# Side-chain replacements in an antibody Fv against a flavin reductase-like protein

## The starting design

The starting design is an antibody Fv, and its target is a flavin reductase-like domain-containing protein from Bacillota.

Target sequence: MAFRKISISELSFNPFDKIGKQWMLLTGGDSSSFNTMTASWGQLGVLWNKDVFTCYIRPNRYTYGFIEKGECFTASFFGEEFRQALSFCGSNSGRDCDKVKEAGLTPAEIGGCMAFEEAELVLVCRKLYSYDLQESGFLTDDGIPEKFFSKDPYHRAYISEITGVYVKE

Starting Fv: VH: QVQLVQSGAEVVKPGASVKVSCKASGYTFTEFIIHWVRQAPGQGLEWIGSIIDFLDLTNYAQKFQGRATLTVDTSISTAYMELSRLRSDDTAVYYCTRSVYIGLSETLVWGKGTTVTVSS VL: DIVMTQTPLSLSVTPGQPASISCKSSQSLLTYGGYYTLSWYLQKPGQSPQSLIYKASSRISGVPDRFSGSGSGTDFTLKISRVEAEDVGVYYCGQVVADLITFGSGTKVEIK

Predicted complex (target, then binder):
């Protein structure tokens, strides 16, 4: 099946469901060396007069290096029948196995960046700005740093321009 | 080889809270999925909720939403289940389980269980 | 929400005889990969549950070959070709997905 590029204005979904409940694969690298991870945190919006996708990656994730060094990355979304593949990709490091092959996913270049033929929607992203979340940035005493960062590193946030939106025909 | 060691039996009064621990060993306690399941005397298995580490997500069965709290301390490889406002029908054995994969298939490794008795 | 219905609720079996347990789900359990996410568990008296079968028909390592799973769509069966004393307990079917677990009601197997 082929992918068709659409405009951002054709998107019609609730990002809280799409990102938070449907989940996604964040994929970085190129055709010779790439990696992917399952994620459920992110934002869609407008910044600096660009359509942006923001994601959050802990530096201790294997995929971090691929996204940090690459010119682009993708966010790929899948139908419900791929839930097990997403769970597998999140629970297993690409350091320890060829998780893409084991998940039954087919690597493909989409919009010039690595993604998967099985995706229903692919966002191709170009990094604009990155910053590390820091303890000093928390403005309330709601226990968030204790819950998410007491034993794990703070995320690097990537504010990225959406350069292409691809849907399966 | 994954092993799950749970805290000891608890006897608690109605209206109180209980916190059960589940310590993992056998390999790295990262990118895990931990489920909590209970079994009342003579009854079947009932899912309480799950911790999905690679998403920083905690998900609960509707019945336990607002009463159960699942947490983790990765520095000591330990997951916790806290249940508040206990009633007599919360008397059960509480199990922690961890997801393990065979290919894409998710299977479970079970702890030995923690008996919680709610008595007046 | 998926509902899993097991039948029968209990079985009394003469040693050496076969046993069969049914599990019906309210929705298809088929994945993209062409397999079913249906598992079977055994809880022996006084023990925690243990996995027997995954992907509807694949035995966990160390499970005797007298246990077999089958089925498709919404209808699944666990068979024990020759019940032994060590097979006594409660059998559960279930689906495990990262963010949700659903169990059947259980089938108690006894030796008569």

All structures and binding changes here come from computation, with nothing measured at the bench. H: and L: mark the binder's heavy and light chains, each numbered sequentially, and unprefixed residues belong to the target.

CDR-H2 lies across W23, the T38–A39 strand and S40, and H:D56 forms a salt bridge with R58. H:F54 and CDR-H3 meet the helix carrying S87, F88 and S91. The light chain touches W23, E118 and the stretch from E81 to Q84. Each mutant is built on, and compared with, the best design so far, called the reference.

## H:I33→E

The predicted effect of H:I33→E on affinity is strongly detrimental. This CDR-H1 isoleucine only grazes S91, yet with glutamate the Fv has no reliable placement. So light a contact explains little, though an unpaired charge may be costly here.

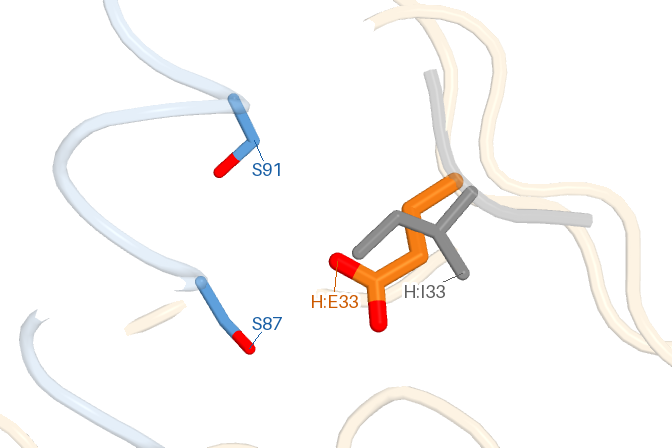
H:I33→E near S87 and S91, with the old side chain gray, the new one orange and target residues blue. Each close-up shows one of several predicted models, with close polar atoms joined by dashes; the discussion ignores those that don't recur across predictions.

## H:Y101→I

With H:Y101→I introduced, predicted affinity falls steeply. In CDR-H3, tyrosine lies against S87, F88 and S91, whereas isoleucine reaches only F88. A shorter, branched side chain apparently cannot cover the helix as a flat ring does.

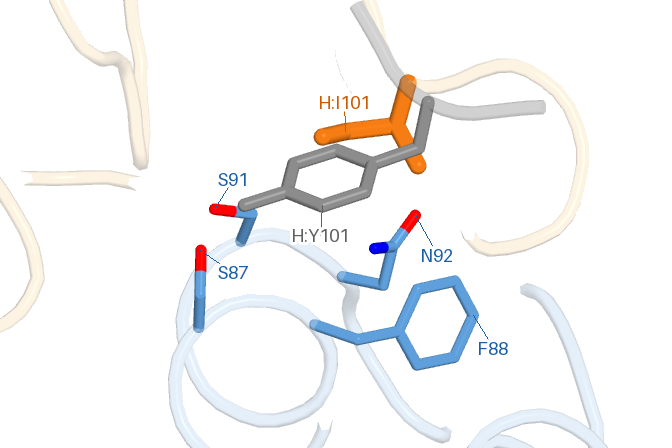
H:Y101→I beside S87, F88 and S91.

## H:F54→N

With H:F54→N, modelled affinity drops sharply. The CDR-H2 phenylalanine packs against T38, S87, G90 and S91. Asparagine keeps only G90 and adds a hydrogen bond to R61, while H:L55 loses S40 and H:Y101 loses S87. The new bond seems a poor trade for a ring that fits over small residues.

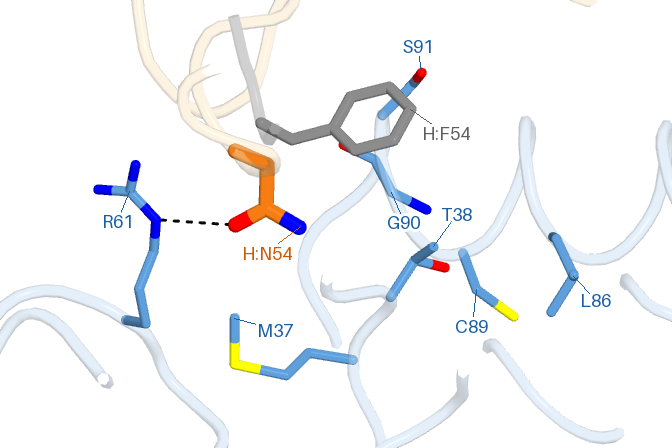
H:F54→N among T38, R61, G90 and S91.

## H:I33→V

According to the prediction, H:I33→V makes the binder no better or worse at holding the target. Valine grazes S91 as isoleucine does, and new hydrogen bonds from H:E31 to the S93 backbone and H:Y101 to S91 bring no clear gain. The position seems to tolerate a smaller nonpolar group far better than an acid. Isoleucine stays.

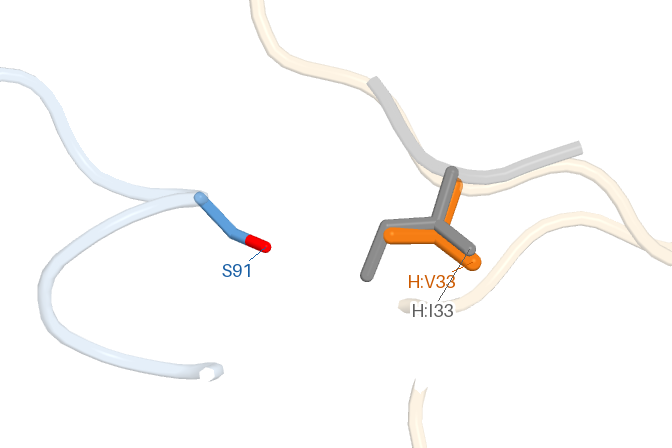
H:I33→V next to S91.

## H:L55→E

The predicted affinity of the H:L55→E mutant comes out far behind the reference. Leucine in CDR-H2 nestles against W23, T38, A39 and S40, but glutamate leaves the binding arrangement uncertain. Burying a carboxylate there probably costs water interactions that the site cannot replace.

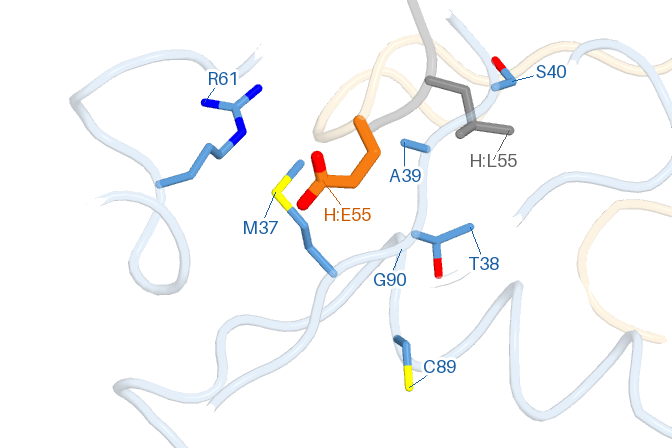
H:L55→E by T38, A39 and S40.

## L:A98→W

The expected effect of L:A98→W on affinity is detrimental. Alanine in CDR-L3 touches W23, and tryptophan adds S87. Despite further new contacts from H:E31 and H:F54, H:I52 loses W23 and H:L55 loses T38 and A39. The bulky ring may disturb the seating of CDR-H2.

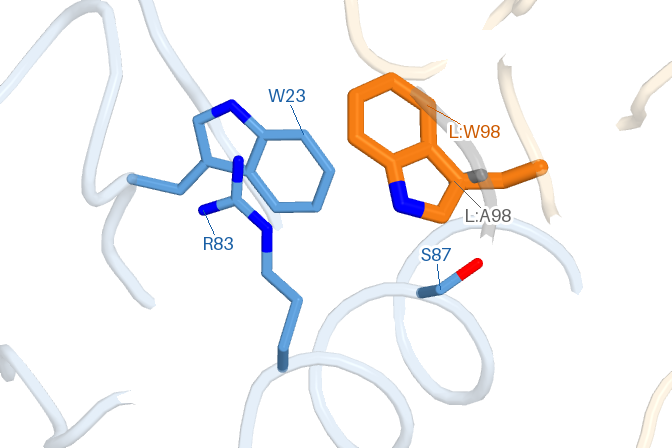
L:A98→W near W23, R83 and S87.

## H:L55→R

With H:L55→R introduced, computed affinity plunges. No dependable pose emerges with arginine in place of the leucine that covers W23 and T38 through S40. Both charges fare badly here, suggesting a need for nonpolar packing.

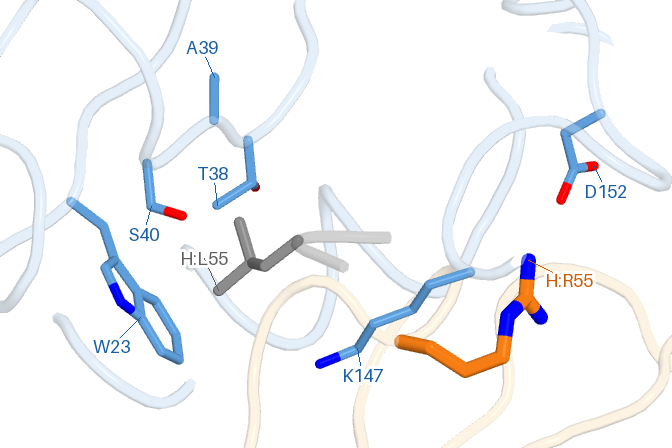
H:L55→R near W23, T38, A39 and S40, with the mutant laid onto the earlier design's pose.

## H:Y101→F

With H:Y101→F, predicted affinity rises. Phenylalanine keeps the packing on S87, F88 and S91, so the contacts alone do not explain the gain. Taken with the isoleucine mutant, this suggests that the ring matters, while the hydroxyl may be costly to shield from water. This mutant becomes the reference.

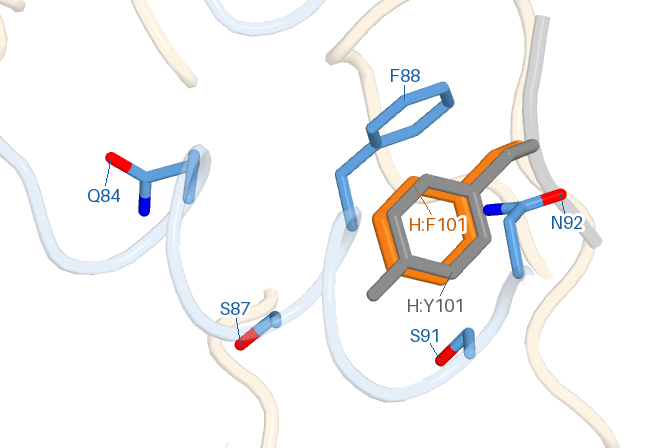
H:Y101→F against S87, F88 and S91.

## L:Y32→W

According to the prediction, L:Y32→W makes the binder worse at holding the target. In the current reference, this CDR-L1 tyrosine packs on E81 and F82. Tryptophan packs on F82 and E118, with a backbone-to-backbone hydrogen bond to E81. Nothing in this exchange clearly accounts for the decline.

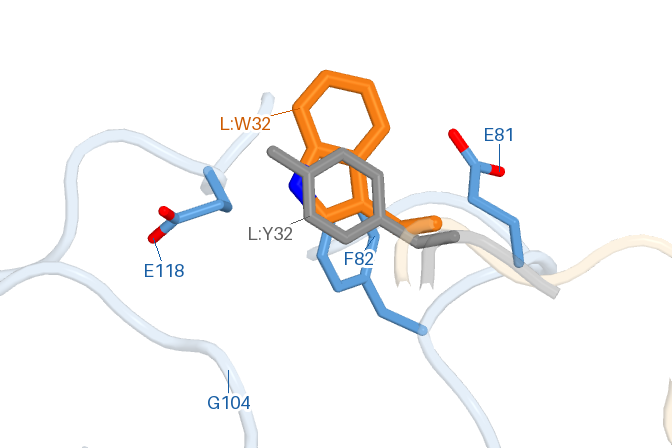
L:Y32→W beside E81, F82 and E118.

## L:T31→Q

The modelled affinity of the L:T31→Q mutant comes out ahead of the reference. Threonine in CDR-L1 hardly reaches E81 and Q84, while glutamine packs on both and hydrogen-bonds to the Q84 backbone. The H:L104 backbone and H:E106 also gain hydrogen bonds to Q84, and L:Y32 regains a backbone bond to E81. The longer amide plausibly helps organize this polar patch, and it is carried forward.

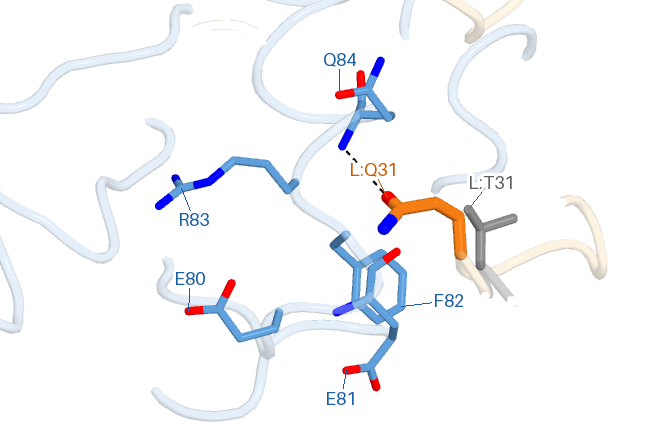
L:T31→Q alongside E81 and Q84.

## H:D53→E, H:L104→V and L:Q31→W

The predicted effect of H:D53→E, H:L104→V and L:Q31→W together is a large loss of affinity. H:D53 sits near the like-charged D152, whereas glutamate makes no lasting contact. H:L104 packs on F88 and A103 and bonds to Q84 through its backbone, but valine meets E80 instead. At L:31, tryptophan leaves E81 and Q84 for K21. The Fv appears to have shifted, and no single replacement can be blamed.

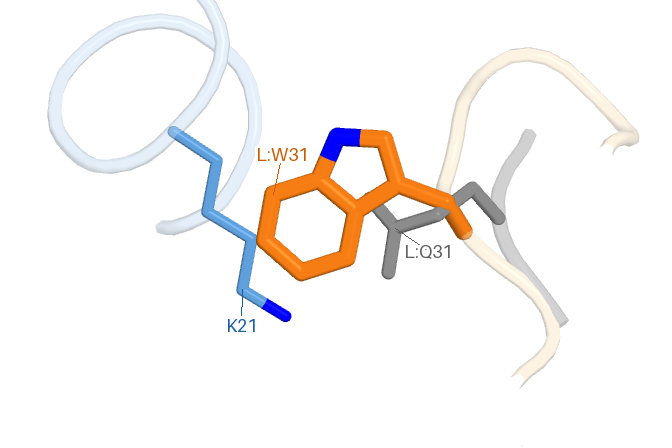
L:Q31→W near K21, with the old binder laid onto the new pose.

## H:F54→E

With H:F54→E introduced, expected affinity falls a long way. Glutamate keeps G90 and forms a salt bridge with R61, but abandons T38, S87 and S91. H:L55 again loses S40. As with asparagine, a polar link to R61 does not seem to repay the loss of the ring.

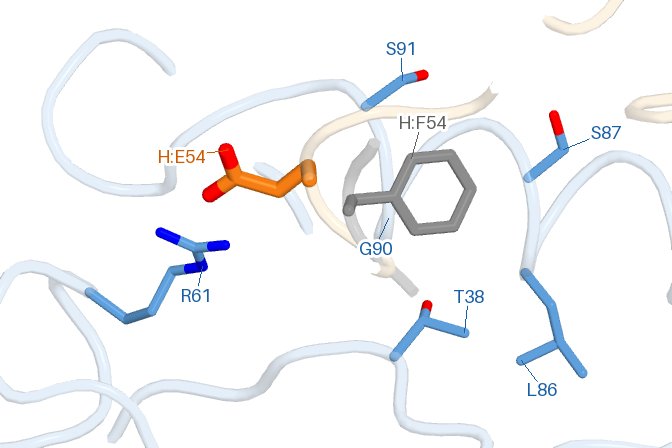
H:F54→E among T38, R61, S87, G90 and S91.

## H:T58→D, L:Y32→W and L:V97→Y

With H:T58→D, L:Y32→W and L:V97→Y, predicted affinity rises. In CDR-H2, aspartate forms a salt bridge with K147, which threonine only brushes. L:W32 gives up packing on E81 but keeps the backbone bond to it, stays on F82 and E118, and hydrogen-bonds to the G104 backbone. In CDR-L3, tyrosine extends valine's contact with Q84 to include R83.

All three enter the reference, and the credit cannot be divided. L:Y32→W alone lowers predicted affinity in an earlier background, so it may depend on its neighbors, including L:Q31, or be offset by the other replacements.

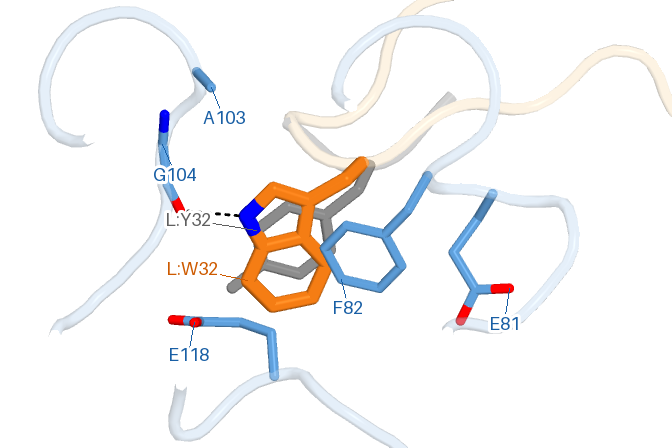
L:Y32→W among E81, F82, G104 and E118.

## H:E106→Q

According to the prediction, H:E106→Q leaves the binder's hold on the target about the same. Acid and amide both hydrogen-bond from CDR-H3 to Q84, so the charge seems unnecessary. The H:L104 backbone loses its bond to Q84 while the L:V96 backbone gains one. Glutamate stays.

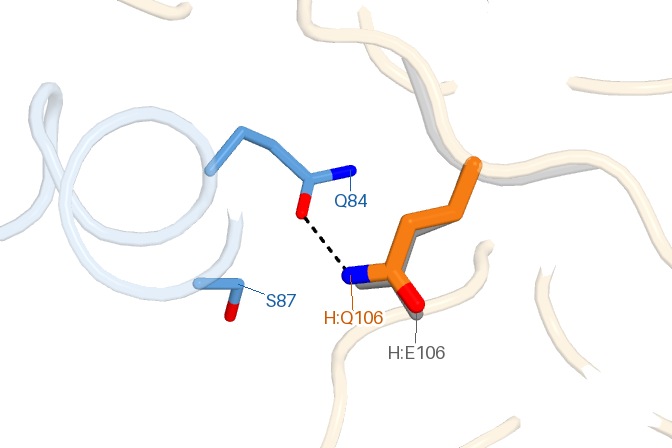
H:E106→Q near Q84 and S87.

## H:L55→G, H:D56→M and H:L104→F

The computed affinity of the mutant combining H:L55→G, H:D56→M and H:L104→F comes out far behind the reference. Glycine gives up leucine's packing on W23 and T38 through S40. Methionine touches W41 and R58 but loses aspartate's salt bridge and its contact with F148. H:F104 trades F88 for packing on Q84 and A85. Meanwhile, H:F54 and H:F101 both lose S91. Weakened CDR-H2 anchoring is a plausible cause, though the replacements are not separated.

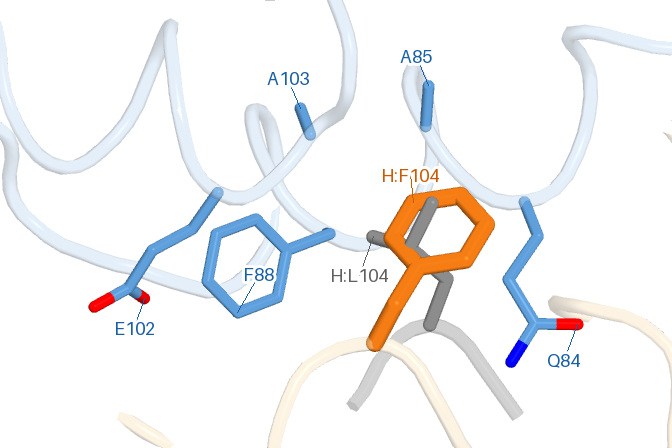
H:L104→F among Q84, A85, F88 and A103.

## The resulting design

The best design carries H:T58→D, H:Y101→F, L:T31→Q, L:Y32→W and L:V97→Y. Its interface is modelled with confidence, and it is predicted to bind far better than the start.

Final Fv: VH: QVQLVQSGAEVVKPGASVKVSCKASGYTFTEFIIHWVRQAPGQGLEWIGSIIDFLDLDNYAQKFQGRATLTVDTSISTAYMELSRLRSDDTAVYYCTRSVFIGLSETLVWGKGTTVTVSS VL: DIVMTQTPLSLSVTPGQPASISCKSSQSLLQWGGYYTLSWYLQKPGQSPQSLIYKASSRISGVPDRFSGSGSGTDFTLKISRVEAEDVGVYYCGQVYADLITFGSGTKVEIK

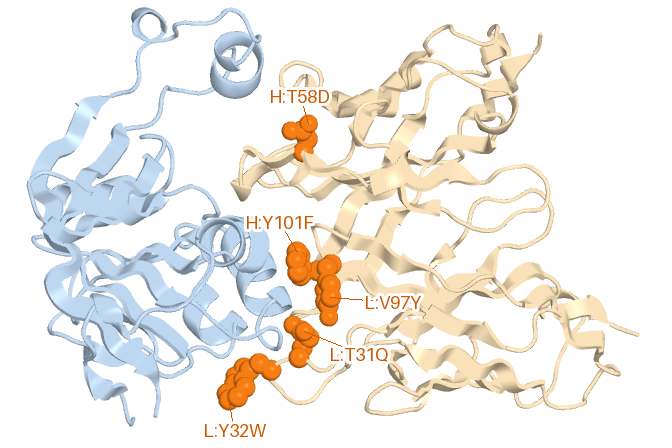
The whole final complex, with the target pale blue, the binder pale orange and side chains that differ from the start as orange spheres.

## What the target wants

The predictions favor a nonpolar core: phenylalanine at H:54 over T38, S87, G90 and S91, leucine at H:55 against W23 and T38 through S40, and phenylalanine at H:101 along S87, F88 and S91.

Around that core they favor hydrogen bonding to Q84, with glutamine at L:31 and either acid or amide at H:106. The best design also keeps H:D56 paired with R58 and H:L104 against F88 and A103, though neither is tested alone. H:D58 facing K147, L:W32 and L:Y97 are supported only as a group.

The predictions argue against charge at H:55, glutamate at H:33, a bulky ring at L:98, and giving up the rings at H:54 or H:101, even when a new polar bond is on offer.